Researcher: Which surface of the target does the binder cover?

Modeller: A patch of 2-dehydropantoate 2-reductase from Planctomycetota, made of several helices, neighbouring loops and a short stretch of strand. The structures and binding effects are all predictions and may be mistaken.

Researcher: The target sequence is: MKIGVLGTGHVGGTLGARWAQNGHDVLFGSRDPQSEKAARLMETAGESARIGSVAEAASHGDVVLLASPWSTIQETIEAAGDLSGKVVIDCINPINATFTGLDLGHTESGAEKIAEWAPGAKVVKAFNTVSAATMKDADYGEHQAAVFFCGDDEGAKETVRQLAEELGLDPVDSGELAMARYLEPFAMLYIKVAIGQKWGGNFAFKVLRR

The starting antibody Fv is: VH: DVQLQESGPSLVKPSQTLSLTCSVTGDSIRNSLWSWIRKFPGNRLEYMGYVNIIGRTSYNPSLKSRISITRDTSKNQYYLDLNSVTTEDTATYYCANAGRGYWGQGTLVTVSA VL: DIVLTQSPATLSVTPGNSVSLSCRASQSVSTLLHWYQQKSHESPRLLIKAVSYRFSGIPSRFSGSGSGTDFTLSINSVETEDFGMYFCQQAYNKVSTFGGGTKLEIK

Computed backbone of the complex, before any changes:
Amino acid sequence: MKIGVLGTGHVGGTLGARWAQNGHDVLFGSRDPQSEKAARLMETAGESARIGSVAEAASHGDVVLLASPWSTIQETIEAAGDLSGKVVIDCINPINATFTGLDLGHTESGAEKIAEWAPGAKVVKAFNTVSAATMKDADYGEHQAAVFFCGDDEGAKETVRQLAEELGLDPVDSGELAMARYLEPFAMLYIKVAIGQKWGGNFAFKVLRR
Amino acid sequence: DVQLQESGPSLVKPSQTLSLTCSVTGDSIRNSLWSWIRKFPGNRLEYMGYVNIIGRTSYNPSLKSRISITRDTSKNQYYLDLNSVTTEDTATYYCANAGRGYWGQGTLVTVSA
Amino acid sequence: DIVLTQSPATLSVTPGNSVSLSCRASQSVSTLLHWYQQKSHESPRLLIKAVSYRFSGIPSRFSGSGSGTDFTLSINSVETEDFGMYFCQQAYNKVSTFGGGTKLEIK
Repeated sequence: MKIGVLGTGHVGGTLGARWAQNGHDVLFGSRDPQSEKAARLMETAGESARIGSVAEAASHGDVVLLASPWSTIQETIEAAGDLSGKVVIDCINPINATFTGLDLGHTESGAEKIAEWAPGAKVVKAFNTVSAATMKDADYGEHQAAVFFCGDDEGAKETVRQLAEELGLDPVDSGELAMARYLEPFAMLYIKVAIGQKWGGNFAFKVLRR
Repeated sequence: DVQLQESGPSLVKPSQTLSLTCSVTGDSIRNSLWSWIRKFPGNRLEYMGYVNIIGRTSYNPSLKSRISITRDTSKNQYYLDLNSVTTEDTATYYCANAGRGYWGQGTLVTVSA
Repeated sequence: DIVLTQSPATLSVTPGNSVSLSCRASQSVSTLLHWYQQKSHESPRLLIKAVSYRFSGIPSRFSGSGSGTDFTLSINSVETEDFGMYFCQQAYNKVSTFGGGTKLEIK
């Protein structure tokens, strides 16, 4: 499928490269496509990966990954142009400037704000609860790392489920988009364990069921 | 440090199946797309096909009825089977992850009575 | 199938001079065009990915340009180590194709 990746940091670069390596038609959106960072990304991406402007990547994708920092996400959405009708994957944790918590929560979420800022987009919150290390290499032996997602459009959620399965992850449908109010603080638990408890990024959550 | 090494017969008779193994070290084959590419006498390269991260394959249409690419993730190996070979299948066969710049050293396979 | 036509088939050059190698696609491949070098008895070596992104360890005298159907590999001040075969590859389709190659040889 055609995928636009807006943001070439750790998360956007890893997810986009893995999907391109799996044969998807991936166009990365960067403010500086000729940078050394862009060149290093192109070395690890699959044969079918390209890089261009944010607007070009957004126009290309039937699926658009939002992977820029929370502090710049409105600017990124403006640069992207019209996202109506597209599957928009929000992998962003709305972390505050001091990295002590989230900018918002309880009765609102970053994913719901993105849906307001990108009217008509089929927003799915996904991939915010797994590390970039797990996105890059999901091999936990006999165990399959869970990735939780939520959204209001069932077709868009099905697309995200497929993309997660292609990375070797176990996708868990968490319900409607408002469930992002829980997934975003859940991701903060991961971050606090990874950084605060010094576990690093080589662990994941698993859903055990009987 | 990713390394690829081809192994298999150097001589195959017409109408038989050509079978090659690629052994990969330095990365898990579950993490990337892996391909077979051959070079004919006269320096023509042909992309034969690949197996992707989820184990799905795509084959060159000219070979689709004859080619099979499989993998064994426990051995970190992937395989080429090419059925019903003719002398026109004489080539140097490479295993590769070409988009990441990884190639095996190549193995010459001659198809001859 | 997307056919890649490389020209010239053979290019003779004196070391120190600059050359350009052409690759033309039968239909647009956007920027999904890669360049490889292959010396005798060696495996192909990835030089340039996606038209213009030079791979790690490739000297800066190699550069690429073009889009759509017309692509160029340029080598400024050719060195003796640069002689060999050069191939373009399109990755626009799932199963890609290669050009017929250009042999770069000493004049």

Numbering runs sequentially along each chain. HC and LC mark the binder's heavy and light chains, and unmarked residues are the target's. How does the binder sit?

Modeller: HC lies against Gln21 and Asn22 and reaches Asp139. LC covers the stretch from Ala39 to Ile51, and both chains meet at Glu47.

Researcher: If LC S30D/T31N goes in, is the complex more or less stable?

Modeller: Less stable, by prediction. In CDR-L1, LC Ser30 hydrogen-bonds to Arg50, which LC Thr31 only grazes. Aspartate should suit an arginine, but the design has no reliable placement, so contacts cannot explain the loss. The starting design stays.

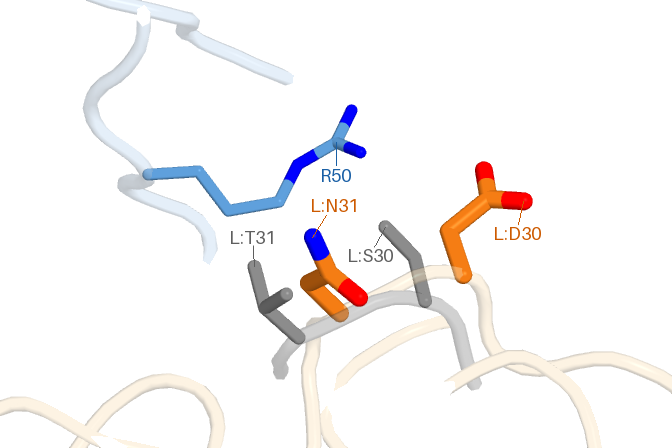
LC S30D/T31N beside Arg50, with old side chains gray, new ones orange and target residues blue. Throughout, dashed lines are the polar contacts of just the one model drawn; the discussion ignores those that don't recur across predictions.

Researcher: True or false: with HC A98I and LC A50L, the binder no longer binds as well as the best design so far.

Modeller: True, predicted binding is far weaker. HC Ala98 just brushes Glu47, as LC Ala50 does Met42 and Ala49. The new complex is unresolved, but larger branched side chains may not fit there.

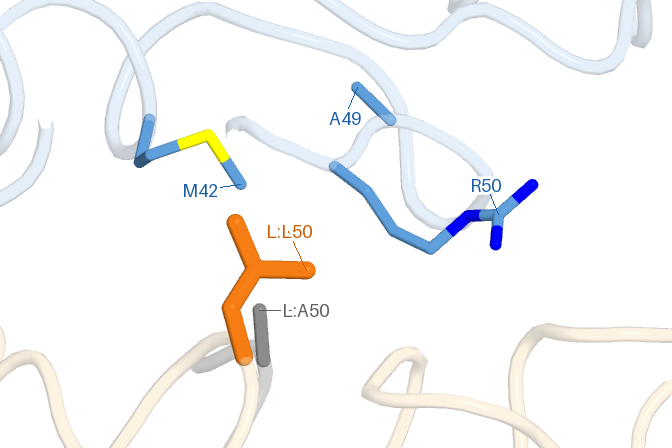
LC A50L laid onto the earlier pose, near Met42, Ala49 and Arg50.

Researcher: Suppose someone swaps in HC R30Y and LC S96E. Is that an upgrade?

Modeller: No, a large predicted downgrade, with no dependable pose. Tyrosine cannot keep the salt bridge from HC Arg30 to Asp139. LC Ser96 sits beside Glu47, where another glutamate could be repelled. Either might be responsible.

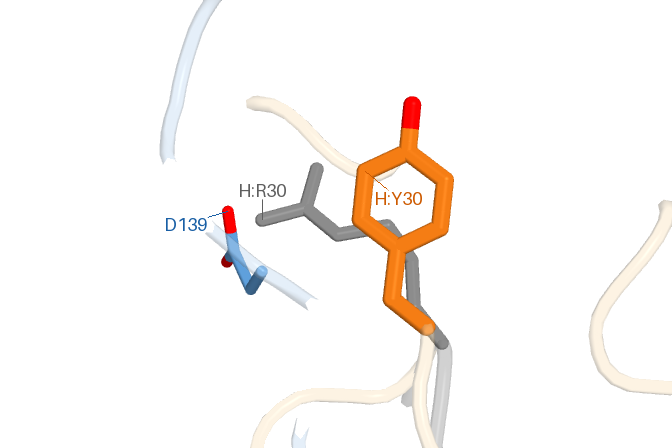
HC R30Y with Asp139.

Researcher: Does HC S32Q make the complex more or less stable?

Modeller: More stable in the prediction. HC Ser32, in CDR-H1, hardly reaches Gln21, whereas the longer glutamine hydrogen-bonds to it. HC Asn52 and HC Ile53 lose hydrogen bonds to Asn22, while HC Arg100 gains contact with Glu43 and Thr44, so the benefit may extend beyond the new bond. This becomes the best design so far.

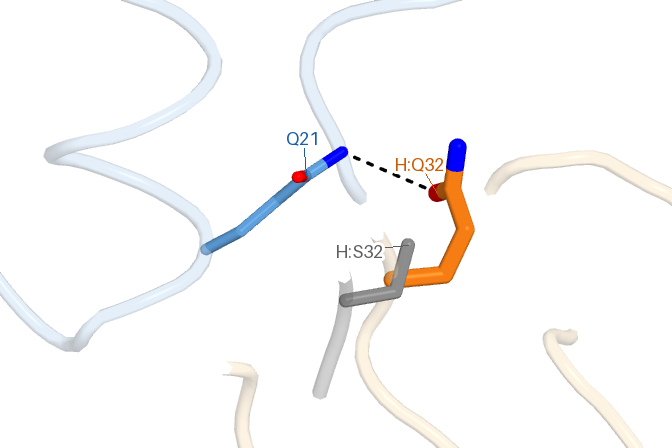
HC S32Q with Gln21.

Researcher: True or false: adding HC R100N and LC S30D/S96Y weakens binding.

Modeller: False, it is predicted to bind better. In CDR-H3, HC Asn100 stays against Thr44 and hydrogen-bonds to the Gly46 backbone, where arginine used that of Glu43. LC Asp30 turns the hydrogen bond with Arg50 into a salt bridge. LC Tyr96, in CDR-L3, rests against Glu47, which serine did not steadily touch.

None can be credited alone, and all three carry forward. Since LC S30D is tolerated here, LC T31N may explain the earlier loss, though the backgrounds differ.

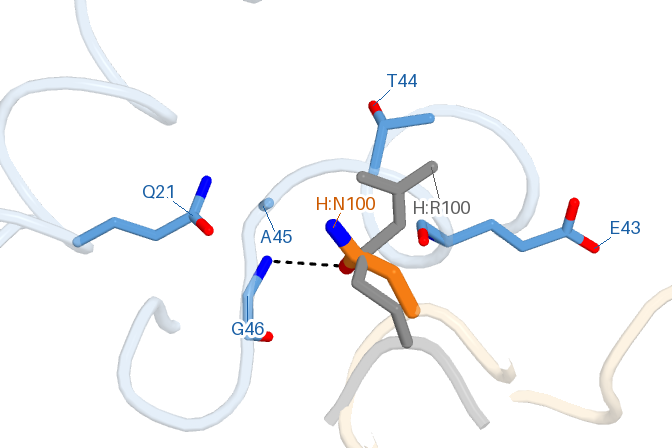
HC R100N with Gln21 and the stretch from Glu43 to Gly46.

Researcher: Would LC L32T/K49V/A50I be an upgrade?

Modeller: No, a steep computed downgrade, and the binder's position becomes uncertain. LC Leu32 lies against Ser48 and Arg50, and threonine offers less surface. Framework LC Lys49 hydrogen-bonds to the Met42 and Gly46 backbones, which valine's side chain cannot do. Isoleucine also enlarges LC Ala50, perhaps crowding Met42.

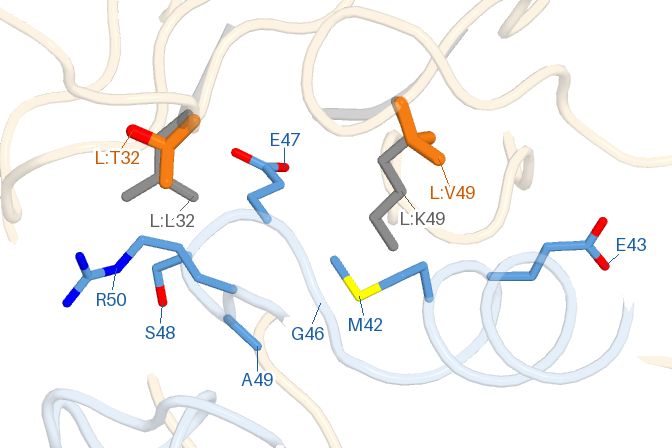
LC L32T/K49V laid onto the earlier pose, with Met42, Glu43 and Gly46 through Arg50.

Researcher: With HC S35P and LC K94R, is the complex more or less stable?

Modeller: Much less stable, as modelled. LC Arg94 gains a hydrogen bond to the backbone of Gly23, which lysine only skims, and HC Pro35 touches Glu47 as lightly as serine does. However, HC Leu33 loses its hydrogen bond to Gln21, and HC Asn100 its bond to Gly46. Proline lacks a backbone NH and may distort the support for these loops.

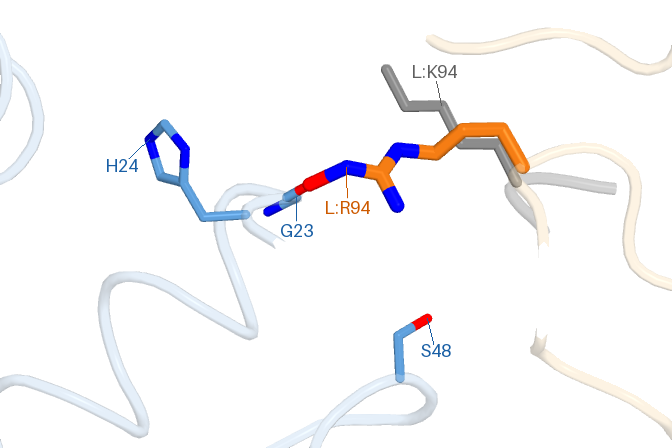
LC K94R with Gly23, His24 and Ser48.

Researcher: True or false: HC N100L with LC D30I/Y53F binds less well than the best design so far.

Modeller: True, far less well by prediction, and no convincing pose emerges. Each edit removes a polar group. HC Asn100 bonds to Gly46, LC Asp30 pairs with Arg50, and LC Tyr53 hydrogen-bonds to Gln34 and the Pro33 backbone. Phenylalanine could keep the ring contacts with Ala39, Met42 and Ile51, but lacks the hydroxyl.

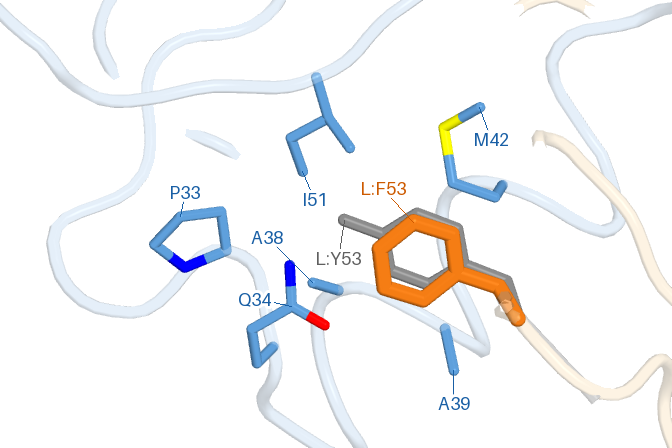
LC Y53F laid onto the earlier pose, among Pro33, Gln34, Ala38, Ala39, Met42 and Ile51.

Researcher: Suppose LC S56T goes in. Is that an upgrade?

Modeller: No, more of a wash in predicted binding. Like serine, threonine at this CDR-L2 position holds Glu43 through both backbone and hydroxyl, and it adds a hydrogen bond to Arg40. Elsewhere HC Asn52 loses its hold on Asn22, possibly offsetting that. Serine stays.

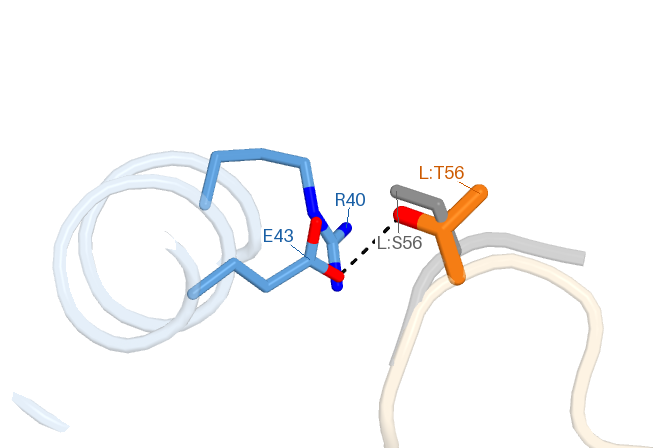
LC S56T with Arg40 and Glu43.

Researcher: Would LC L32W/S56Y/Y96W leave the complex more or less stable?

Modeller: Far less stable, the prediction says. Bigger aromatics replace LC Leu32 against Ser48 and Arg50, LC Ser56 at Glu43, and LC Tyr96 at Glu47. Crowding is plausible, but without a trustworthy pose it cannot be pinned on any one site.

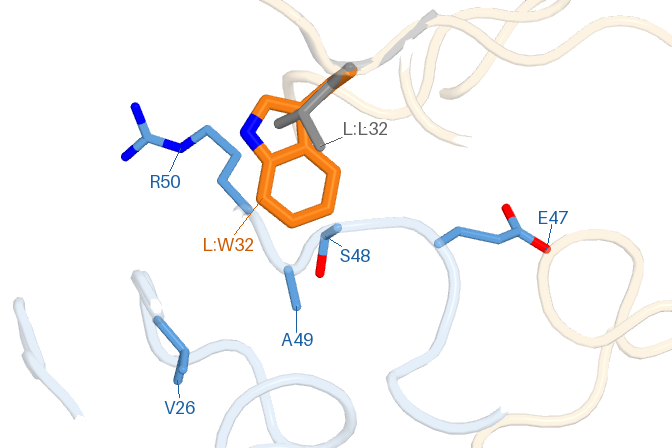
LC L32W laid onto the earlier pose, near Val26 and Glu47 through Arg50.

Researcher: True or false: HC G99A weakens binding.

Modeller: True, and the predicted drop is large. HC Gly99, in CDR-H3, hydrogen-bonds to Glu47 through its backbone, while alanine merely leans on that residue. HC Asn100 also loses contact with Thr44, and HC Leu33 and HC Ile53 lose contacts with Gln21. This suggests that even a methyl group prevents the loop's close approach.

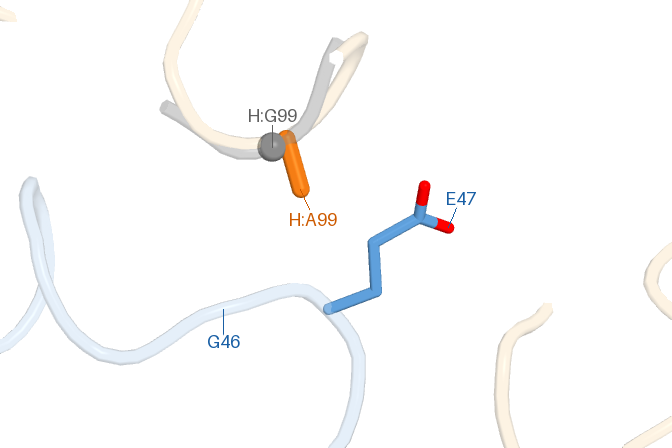
HC G99A with Gly46 and Glu47.

Researcher: Are HC N31Y and LC F55M an upgrade?

Modeller: No, a major downgrade in the model. HC Asn31 hydrogen-bonds to Arg18 and touches Asp137, and LC Phe55 lies against Glu43. After the edits the binder sits differently, with HC Tyr31 against Ile51 and Gly52 and LC Met55 making no lasting contact. The new contacts apparently cannot replace the original fit.

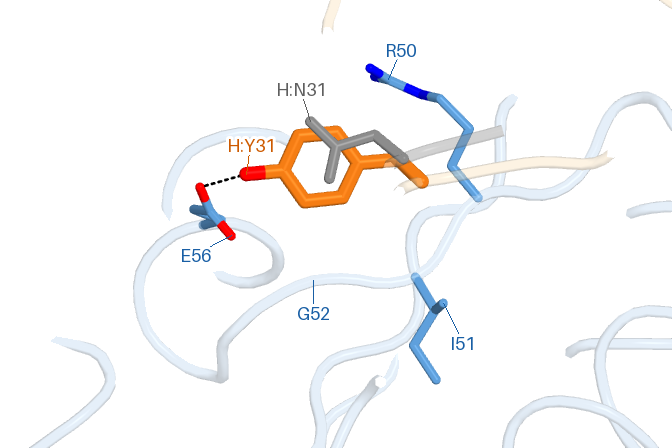
HC N31Y near Arg50, Ile51, Gly52 and Glu56, with the old binder laid onto the new pose.

Researcher: Is the complex more or less stable with LC S52Q/F55W?

Modeller: It is expected to be much less stable. LC Ser52 is only at the fringe of Gln34, and tryptophan may be too large for the place LC Phe55 occupies against Glu43. No clear binding arrangement is found, so the cause stays open.

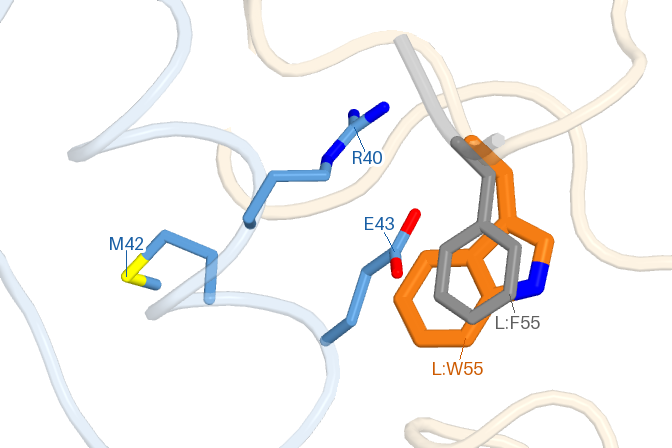
LC F55W with Arg40, Met42 and Glu43.

Researcher: True or false: HC I53D with LC T31D/H34Q binds less well.

Modeller: True, computed binding falls sharply and the pose is undetermined. HC Ile53, in CDR-H2, lies against Arg18, Gln21 and Asn22, where a charge could be costly to bury. LC Asp31 might suit nearby Arg50, but glutamine may not reproduce the hydrogen bond from LC His34 to the Glu47 backbone.

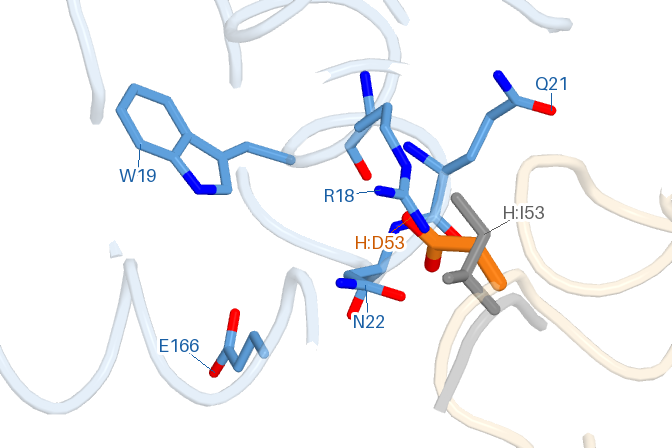
HC I53D laid onto the earlier pose, with Arg18, Trp19, Gln21, Asn22 and Glu166.

Researcher: Suppose someone swaps in HC I53G/I54L. Is that an upgrade?

Modeller: Yes, a predicted upgrade. HC Gly53 gives up isoleucine's side-chain contacts but forms a backbone-to-backbone hydrogen bond with Gln21. HC Leu54 stays against Asn22 and Glu166, though its backbone bond to Asn22 goes. HC Asn31 leaves Asp137, settles against Arg18 and bonds to the Lys136 backbone. Removing bulk may let the loops sit closer, though the edits are not separated. Both are kept.

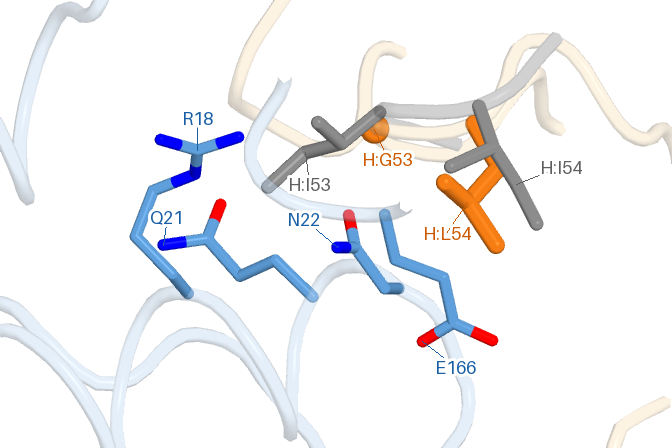
HC I53G/I54L with Arg18, Gln21, Asn22 and Glu166.

Researcher: Which design is best overall?

Modeller: That one, carrying HC S32Q/I53G/I54L/R100N and LC S30D/S96Y. It is predicted to bind far better than the starting design, with a confidently modelled interface.

Its sequence is: VH: DVQLQESGPSLVKPSQTLSLTCSVTGDSIRNQLWSWIRKFPGNRLEYMGYVNGLGRTSYNPSLKSRISITRDTSKNQYYLDLNSVTTEDTATYYCANAGNGYWGQGTLVTVSA VL: DIVLTQSPATLSVTPGNSVSLSCRASQSVDTLLHWYQQKSHESPRLLIKAVSYRFSGIPSRFSGSGSGTDFTLSINSVETEDFGMYFCQQAYNKVYTFGGGTKLEIK

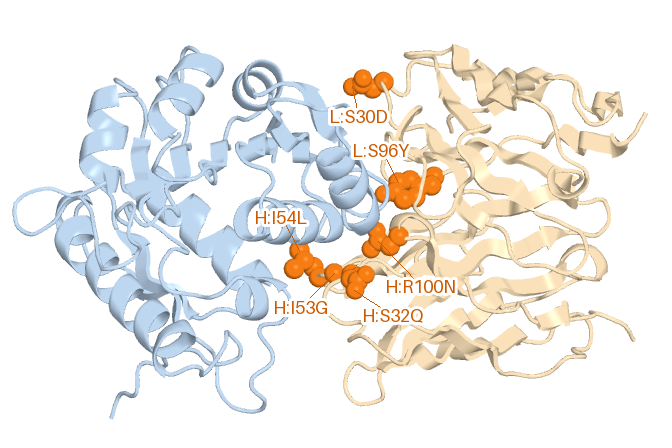
The whole final complex, target pale blue and binder pale orange, with side chains that differ from the start as orange spheres.

Researcher: What does this target want from a binder?

Modeller: The predictions favor a close fit around Glu47, with LC His34, LC Gln89 and HC Tyr47 supplying hydrogen bonds, LC Tyr96 alongside, and glycine kept at HC 99. At Gln21 and Asn22, they favor glutamine's reach at HC 32 and the glycine-leucine pair at HC 53 and 54.

They also favor complementary charges, LC Asp30 for Arg50 and HC Arg30 for Asp139, and polar groups for the target's exposed backbone from HC Asn31, HC Asn100, LC Lys49 and LC Tyr53. LC Leu32 and LC Phe55 supply nonpolar contact, and a small hydroxyl side chain at LC 56 suits Glu43.

They disfavor any added bulk at HC 99, as far as alanine shows. Less certainly, because those edits come in groups, they argue against enlarging LC Ala50, putting proline at HC 35, adding tryptophans, or trading the polar anchors for hydrophobic side chains.